Designing a minibinder for a Streptomyces PRC-barrel protein

How does a small protein grip a surface where hydrophobic side chains, acids, bases and polar backbone groups lie close together? Covering a hydrophobic group is usually favorable, but covering a polar one strips away water that something must replace. That is the problem posed by the strands and loops of our target, a PRC-barrel domain containing protein from Streptomyces.

Target sequence: METWEGTGAVTTGITLRWGRHELMGQLVTDPTTGRVGRLDGVLEHVARGAGRVLRVEAHMRPVDGSGVEWTADANALVPMTESS

Starting minibinder, 93 residues: NRMKKFIKKIALEVLELYLDEALSLLEEDDEDEEIEKKIEFRFKGAVVFLHINKFKDDDGENAVALFIYIRLKDVKMLFEFIVTKNGISFSIQ

Here is the predicted structure of the unmutated complex.
């Protein structure tokens, strides 16, 4: 039985702003797809009224210059280089 | 610089492409709280990500934010356009 209670009174409206990330500029693996790319930027999705960060969106680009940037959850990224 | 000037021109052209949609969202609505669209494309050599969301401003009036991320070569910029019944405001993040 699906509940049909209201959509939830979340803060309407999102602002985007540049974020920081430890792996900025490095090669990373996106574990949800297995893709490898260079972490080119991070955008924070912030609820307008409360100022809470709702999502941290990573933008990756192919190293070989072959294609289109893609996005993923920045908190899920894994550095490509491994020392062990 | 010249690359940033060109990127700003691209941002304005992208705004023109989506202004009718923003105005439609602004006028019709109903209480759709979570209108969030993300559109990715290339335009004039740049990679463009567009994020559209609708919100209520501090005065309770409807507003639509268009965030336009543009990357050309190694230069990237994020633009914010806020569309209201009173016009369009602009800022660079």
């Amino acid at each position: 039985m699906e509940t049909w209670e209201g959509t939830g009174a979340v803060t309407t409206g999102i602002t985007l702003r540049w974020g920081r990330h430890e792996l900025m500029g490095q090669l990373v693996t996106d574990p949800t797809t297995g893709r490898v790319g260079r972490l080119d930027g991070v955008l924070e999705h912030v609820a307008r009224g409360a100022g809470r960060v709702l999502r941290v969106e990573a933008h990756m680009r192919p190293v070989d210059g072959s294609g289109v940037e893609w996005t993923a959850d920045a908190n899920a990224l894994v550095p490509m280089t491994e020392s062990s | 610089n010249r690359m940033k000037k060109f990127i700003k021109k691209i941002a304005l052209e992208v705004l023109e492409l989506y202004l009718d949609e923003a105005l439609s969202l602004l006028e019709e609505d109903d209480e759709d709280e979570e209108i969030e669209k993300k559109i990715e494309f290339r335009f004039k050599g740049a990679v463009v990500f567009l994020h559209i969301n609708k919100f209520k401003d501090d005065d309770g009036e409807n507003a639509v934010a268009l965030f336009i991320y543009i990357r050309l070569k190694d230069v990237k910029m994020l633009f914010e356009f806020i569309v209201t019944k009173n016009g369009i405001s602009f800022s660079i993040q």

Every structure and verdict here comes from prediction, with no affinity ever measured.

The binder faces the target with four strands. The first carries K38, the second V47, F49, H51, N53 and F55, the third F67, Y69 and R71, and the fourth K76, L78 and E80. Each variant is made from the best design so far and compared with it.

1. What happens with E34V/K54H, given that E34 on the first strand has no lasting contact and K54 on the second only grazes target G13? The ranking hardly moves, and neither mutation is kept. V34 now rests against target G13, H54 has no steady partner, and binder F49 loses its contact with target E69. These small gains and losses may cancel, or may simply matter little.

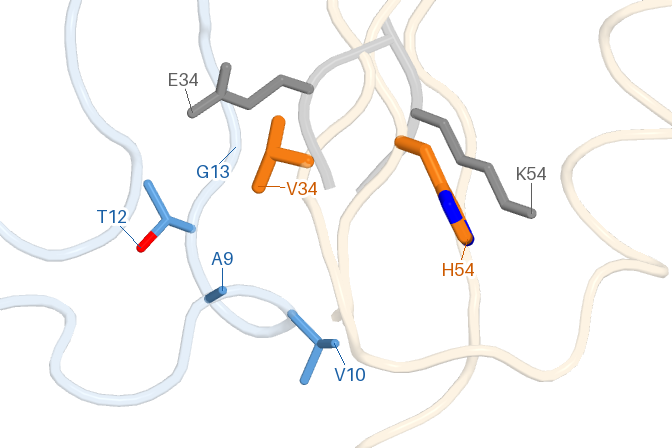
E34V/K54H is shown near target A9, V10, T12 and G13, with old side chains in gray, new ones in orange and target residues in blue. Throughout, dashed lines are the polar contacts of just the one model drawn; the discussion ignores those that don't recur across predictions.

2. Does K56T matter, shortening a second-strand lysine that just brushes target T12? Predicted affinity is about the same, so the lysine stays. T56 brushes target T11 instead, and one marginal contact with this loop seems to be worth about as much as another.

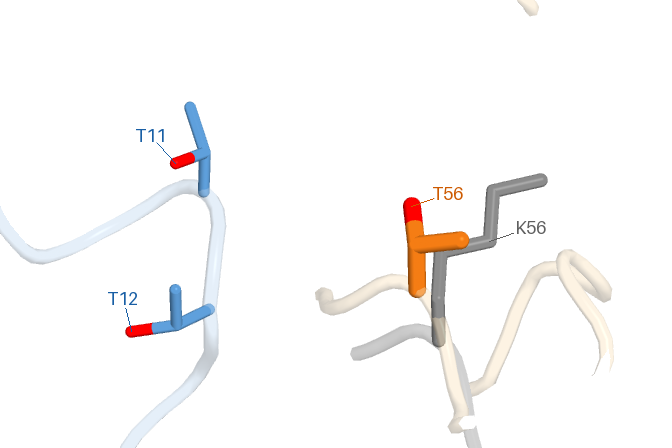
K56T is shown beside target T11 and T12.

3. What about two new aromatic rings, N53F/R71Y? Binder N53 lies against target I14 and hydrogen bonds to its backbone, while binder R71 forms salt bridges with target D40 and E69, close to the like charge of target R61. The variant ranks worse, and its placement is too uncertain for new contacts to be read. Phenylalanine cannot supply that hydrogen bond and tyrosine has no positive charge, so either loss could be responsible.

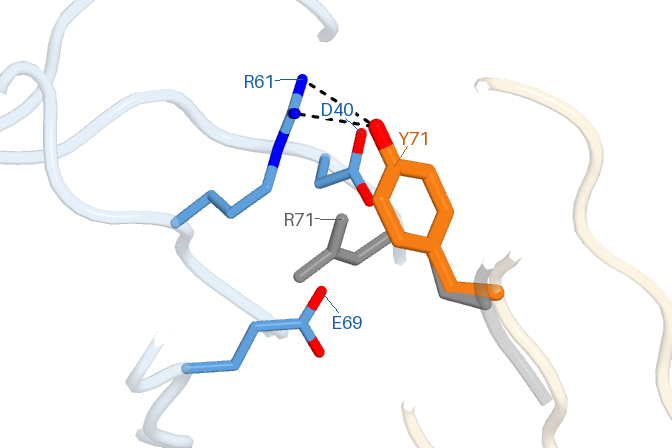
R71Y is shown with target D40, R61 and E69.

4. Suppose the side chains stay polar, as in N53S/K76R? N53 bonds to the backbone of target I14, and binder K76 lies against target W18 while bonding to the backbone of target D40. The modelled interface deteriorates, leaving no reliable picture of the complex. Serine may be too short to reach the backbone, or arginine's broad tip may fit poorly where lysine sits; the pair does not tell us which.

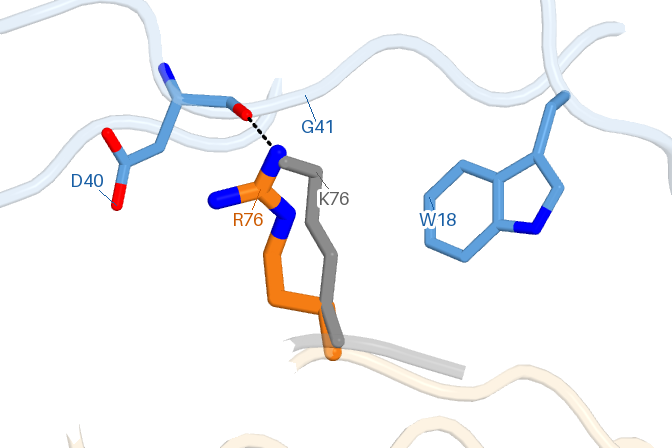
K76R is shown with target W18, D40 and G41.

5. How much does one methylene group count in E33D, where the binder's loop glutamate makes glancing contact with target T12? The variant ranks about level with the starting design and is set aside. D33 has no persistent contact, which suggests that the original touch contributes little.

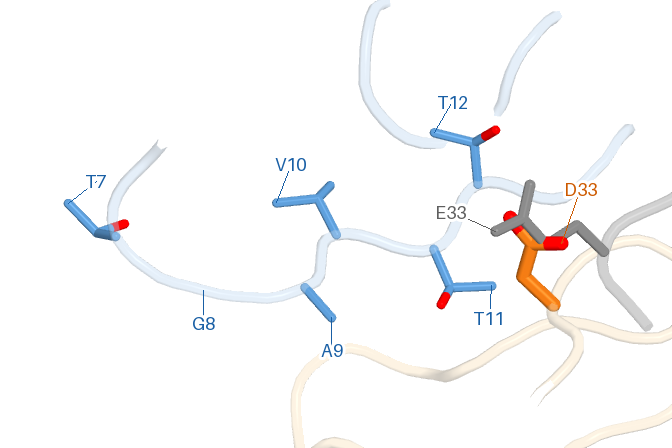
E33D is shown beside the target stretch from T7 to T12.

6. Can one hydrophobic residue stand in for another in F55V, where the second-strand ring lies against target G13 and R48? Predicted affinity decreases, and the binder can no longer be placed with confidence. Because this mutation comes alone, the loss belongs to position 55. A broad ring can cover a glycine and lie along an arginine, and the short, branched valine probably lacks the reach to do so.

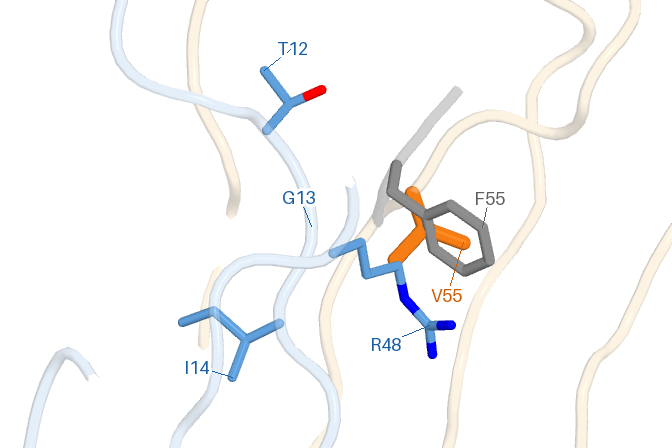
F55V is laid onto the earlier design's pose, with target T12, G13, I14 and R48.

7. What does E34D do to a first-strand position whose glutamate has no regular partner on the target? It leaves the ranking essentially unchanged and is not carried forward. Yet D34 hydrogen bonds to target T12, and binder Q93 gains a backbone hydrogen bond with target W18. Such bonds may do little more than replace bonds to water, so a new contact need not be a net gain.

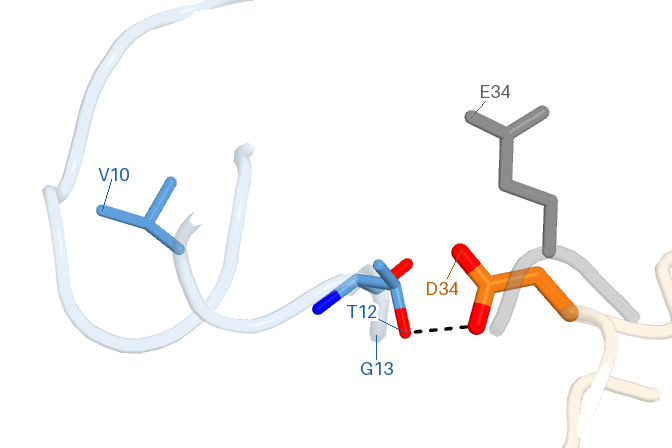
E34D is shown with target V10, T12 and G13.

8. How does the site take K56L/L78F, when binder K56 only skims target T12 and L78, on the fourth strand, nestles against target L16 and W18? This variant ranks worse, with no trustworthy bound arrangement. Since position 56 has already tolerated threonine, suspicion falls on the larger, flatter ring at 78, although leucine at 56 is not tested separately.

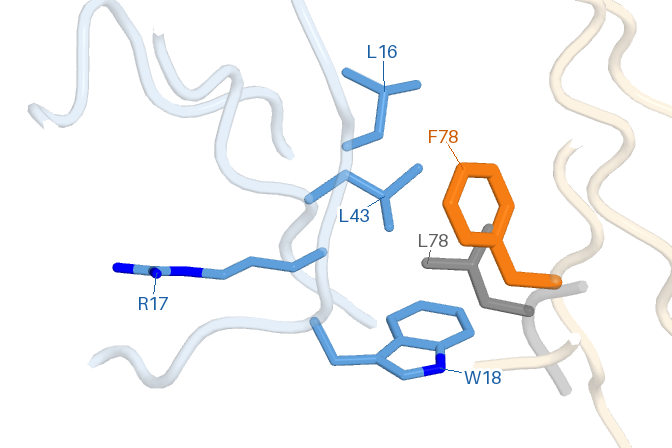
L78F is shown with target L16, R17, W18 and L43.

9. What if F49Y/N53L adds a polar group at one point on the second strand and removes one at another? F49 sits against target H59, E69 and T71, and N53 holds the backbone of target I14. Predicted affinity decreases, and the new contacts cannot be established. Leucine is close to asparagine in size but its side chain cannot hydrogen bond, a plausible cause, though the added hydroxyl at 49 could also crowd its neighbors.

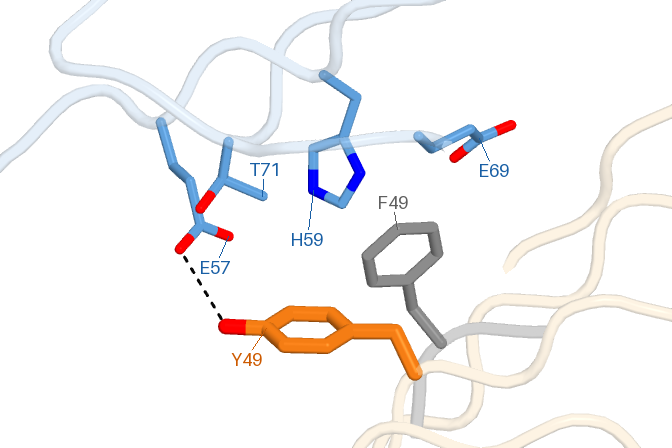
F49Y is shown with target E57, H59, E69 and T71.

10. What follows from F67R/L78W, which changes two binder residues touching target L16? F67 also covers target T15, and L78 also meets target W18. The modelled interface deteriorates sharply, and no dependable docking emerges. A charge pressed against leucine could be costly, as could a bulky indole in a space shaped for something smaller, but the two effects cannot be separated.

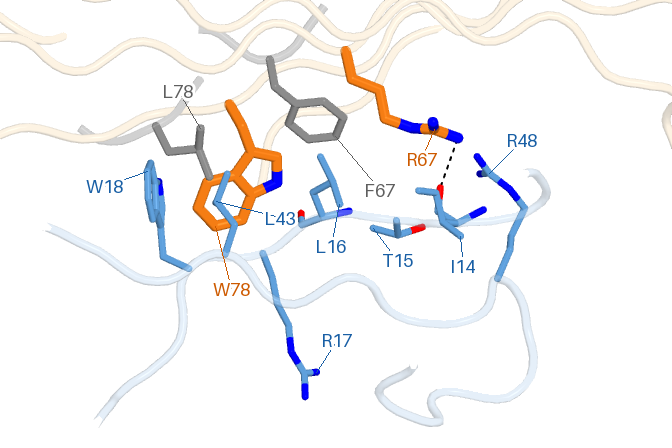
F67R/L78W is shown with target I14 through W18, L43 and R48.

11. Would longer side chains suit the site in N53M/A65Q? N53 has its hydrogen bond to the target I14 backbone, while A65 on the third strand scarcely reaches target R48. The variant ranks far worse, and its position on the target is unresolved. Methionine gives up the bond, and glutamine may be too large for alanine's place. Each variant that replaces N53 has fallen behind, though always with a second mutation present.

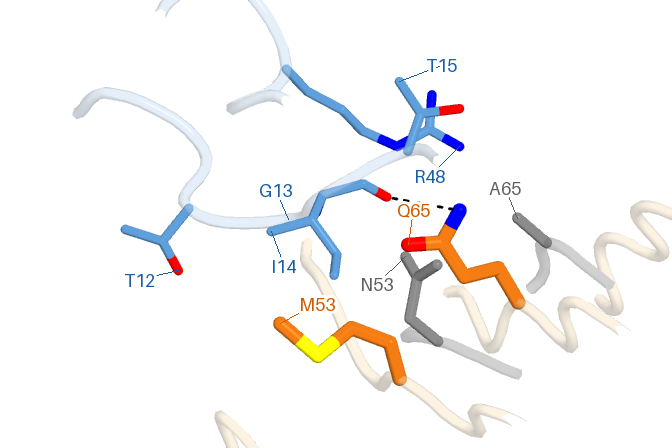
N53M/A65Q is shown with target T12 through T15 and R48.

12. Can the binder's charges trade places, as in R71E/E80R? R71 pairs with target D40 and E69, and E80 on the fourth strand pairs with target R48. Predicted affinity decreases greatly, with no credible geometry to inspect. Net charge is preserved, but in the original arrangement each new residue would face former partners of its own sign. Local pairing therefore seems to count for more than the total.

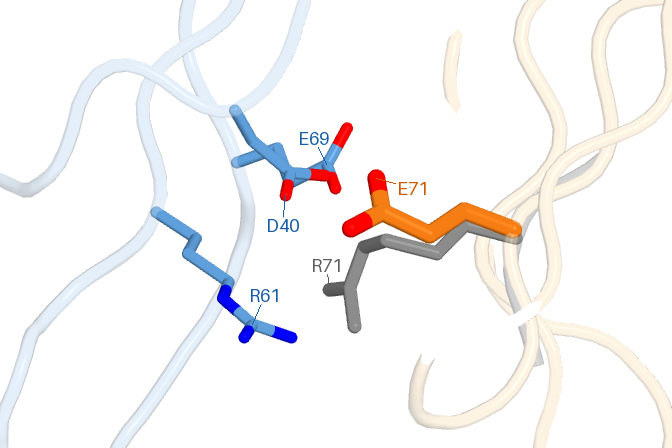
R71E is laid onto the earlier design's pose, with target D40, R61 and E69.

13. What comes of F67N, which puts a small amide in place of the third-strand ring covering target T15 and L16? The modelled interface improves greatly, and this becomes the best design so far. N67 still touches target L16 and now hydrogen bonds to its backbone. Elsewhere, binder E80 gains a hydrogen bond to target T15, and binder K56 pairs backbone to backbone with target T11. The amide probably satisfies a backbone group that the ring could only cover, and its smaller size may let the chains settle closer.

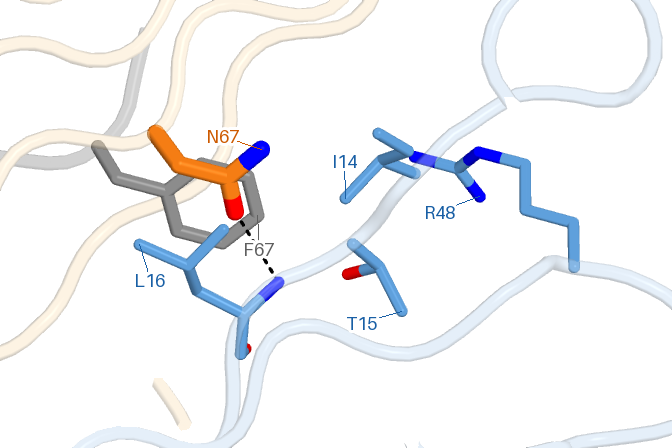
F67N is shown with target I14, T15, L16 and R48.

14. With N67 in place, what is the effect of E80D, shortening the acid that hydrogen bonds to target T15 and forms a salt bridge with target R48? It ranks far worse, so glutamate stays. D80 nevertheless keeps both interactions. Binder N67 gains a bond to the target I14 backbone, and binder I82 and Q93 meet target R48 and R17, respectively, while binder V47 loses target E69 and binder H51 loses target L16. The shorter acid may pull the sheet out of position, but the contacts do not explain so large a drop.

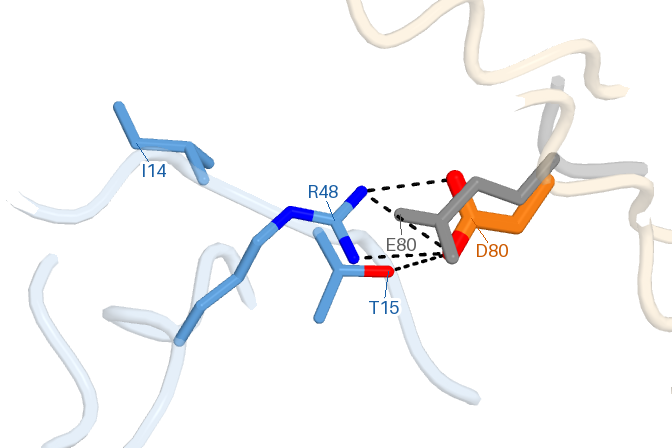
E80D is shown with target I14, T15 and R48.

15. And H51R/E80L, which adds one charge and removes another? Binder H51 now lies against target W4, I14 and L16, while E80 engages target T15 and R48. Predicted affinity decreases steeply, and the complex is too uncertain to describe. Leucine can make neither of glutamate's polar interactions, and arginine would bring a charge onto a hydrophobic patch; either or both may be to blame.

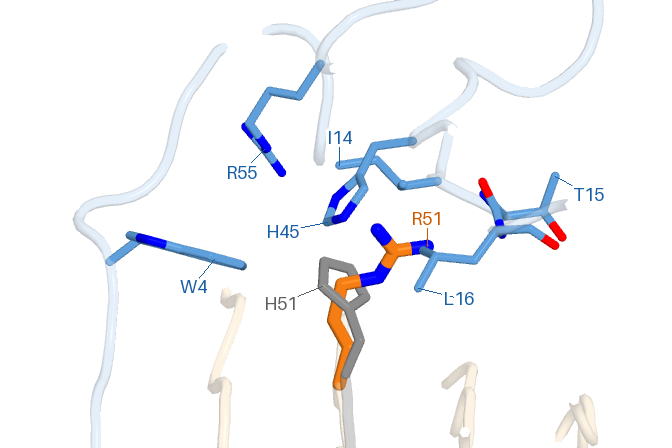
H51R is laid onto the earlier design's pose, with target W4, I14, T15, L16, H45 and R55.

16. What should we expect of E34P/L72K, where binder E34 now touches target V10 and L72 on the third strand has no sustained target contact? The variant ranks better, and both mutations are kept. P34 rests against target T11, while K72 still finds no steady partner. Proline may stiffen the start of the first strand, and lysine may suit a position open to water, but the contacts offer little explanation and neither mutation can be credited alone.

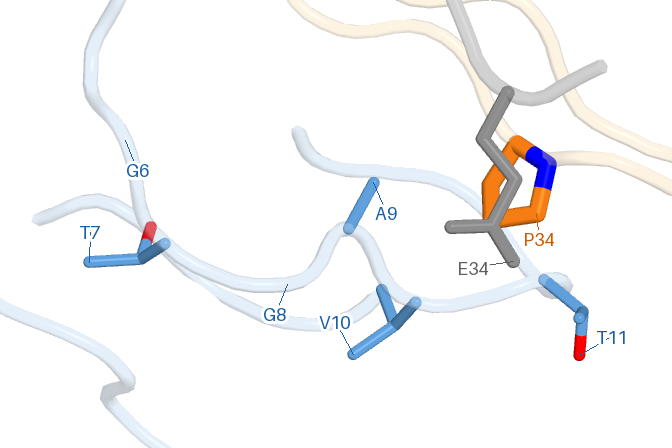
E34P is shown beside the target stretch from G6 to T11.

The best design overall is E34P/F67N/L72K, which ranks far better than the start and has a confidently predicted interface.

Final sequence: NRMKKFIKKIALEVLELYLDEALSLLEEDDEDEPIEKKIEFRFKGAVVFLHINKFKDDDGENAVALNIYIRKKDVKMLFEFIVTKNGISFSIQ

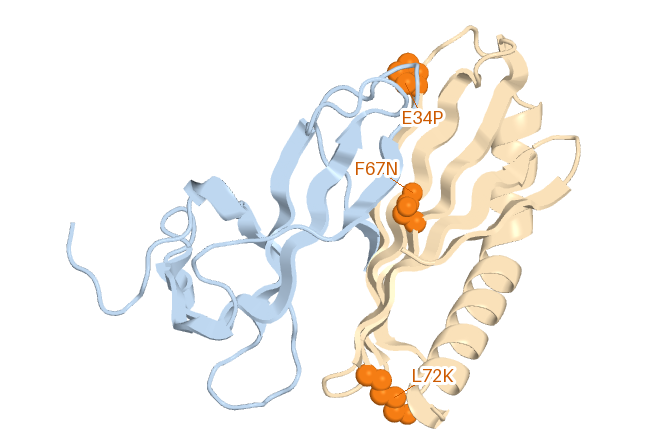
The whole final complex is shown with the target in pale blue, the binder in pale orange and the side chains of E34P/F67N/L72K as orange spheres.

So what does this target want from a binder? Above all, the predictions favor small amides that hydrogen bond to its strand backbone: binder N67 at target L16 and, on less direct evidence, binder N53 at target I14. Around these they favor closely fitted packing, with an aromatic ring at binder position 55 over target G13 and R48. The favored design also keeps binder H51 against target I14 and L16, binder L78 against target L16 and W18, and binder F49 against target H59, E69 and T71, although these are only ever changed in pairs. Binder Y69, never mutated, spans target W18, L43, H59 and E69.

The predictions also favor charges matched locally. Binder position 80 does best with the full length of glutamate beside target T15 and R48. In the final model, binder K38, R71 and K76 meet the target acids E57, E69 and D40, respectively, and binder D74 meets target R61. Binder P34 and K72 are favored as a pair, whereas the variants confined to positions 33, 34, 54 and 56 make little difference.

What the predictions discourage is swapping the charges at 71 and 80, shortening E80 or shrinking F55 and, more tentatively, replacing N53, enlarging L78 or setting arginine against the target's hydrophobic patch.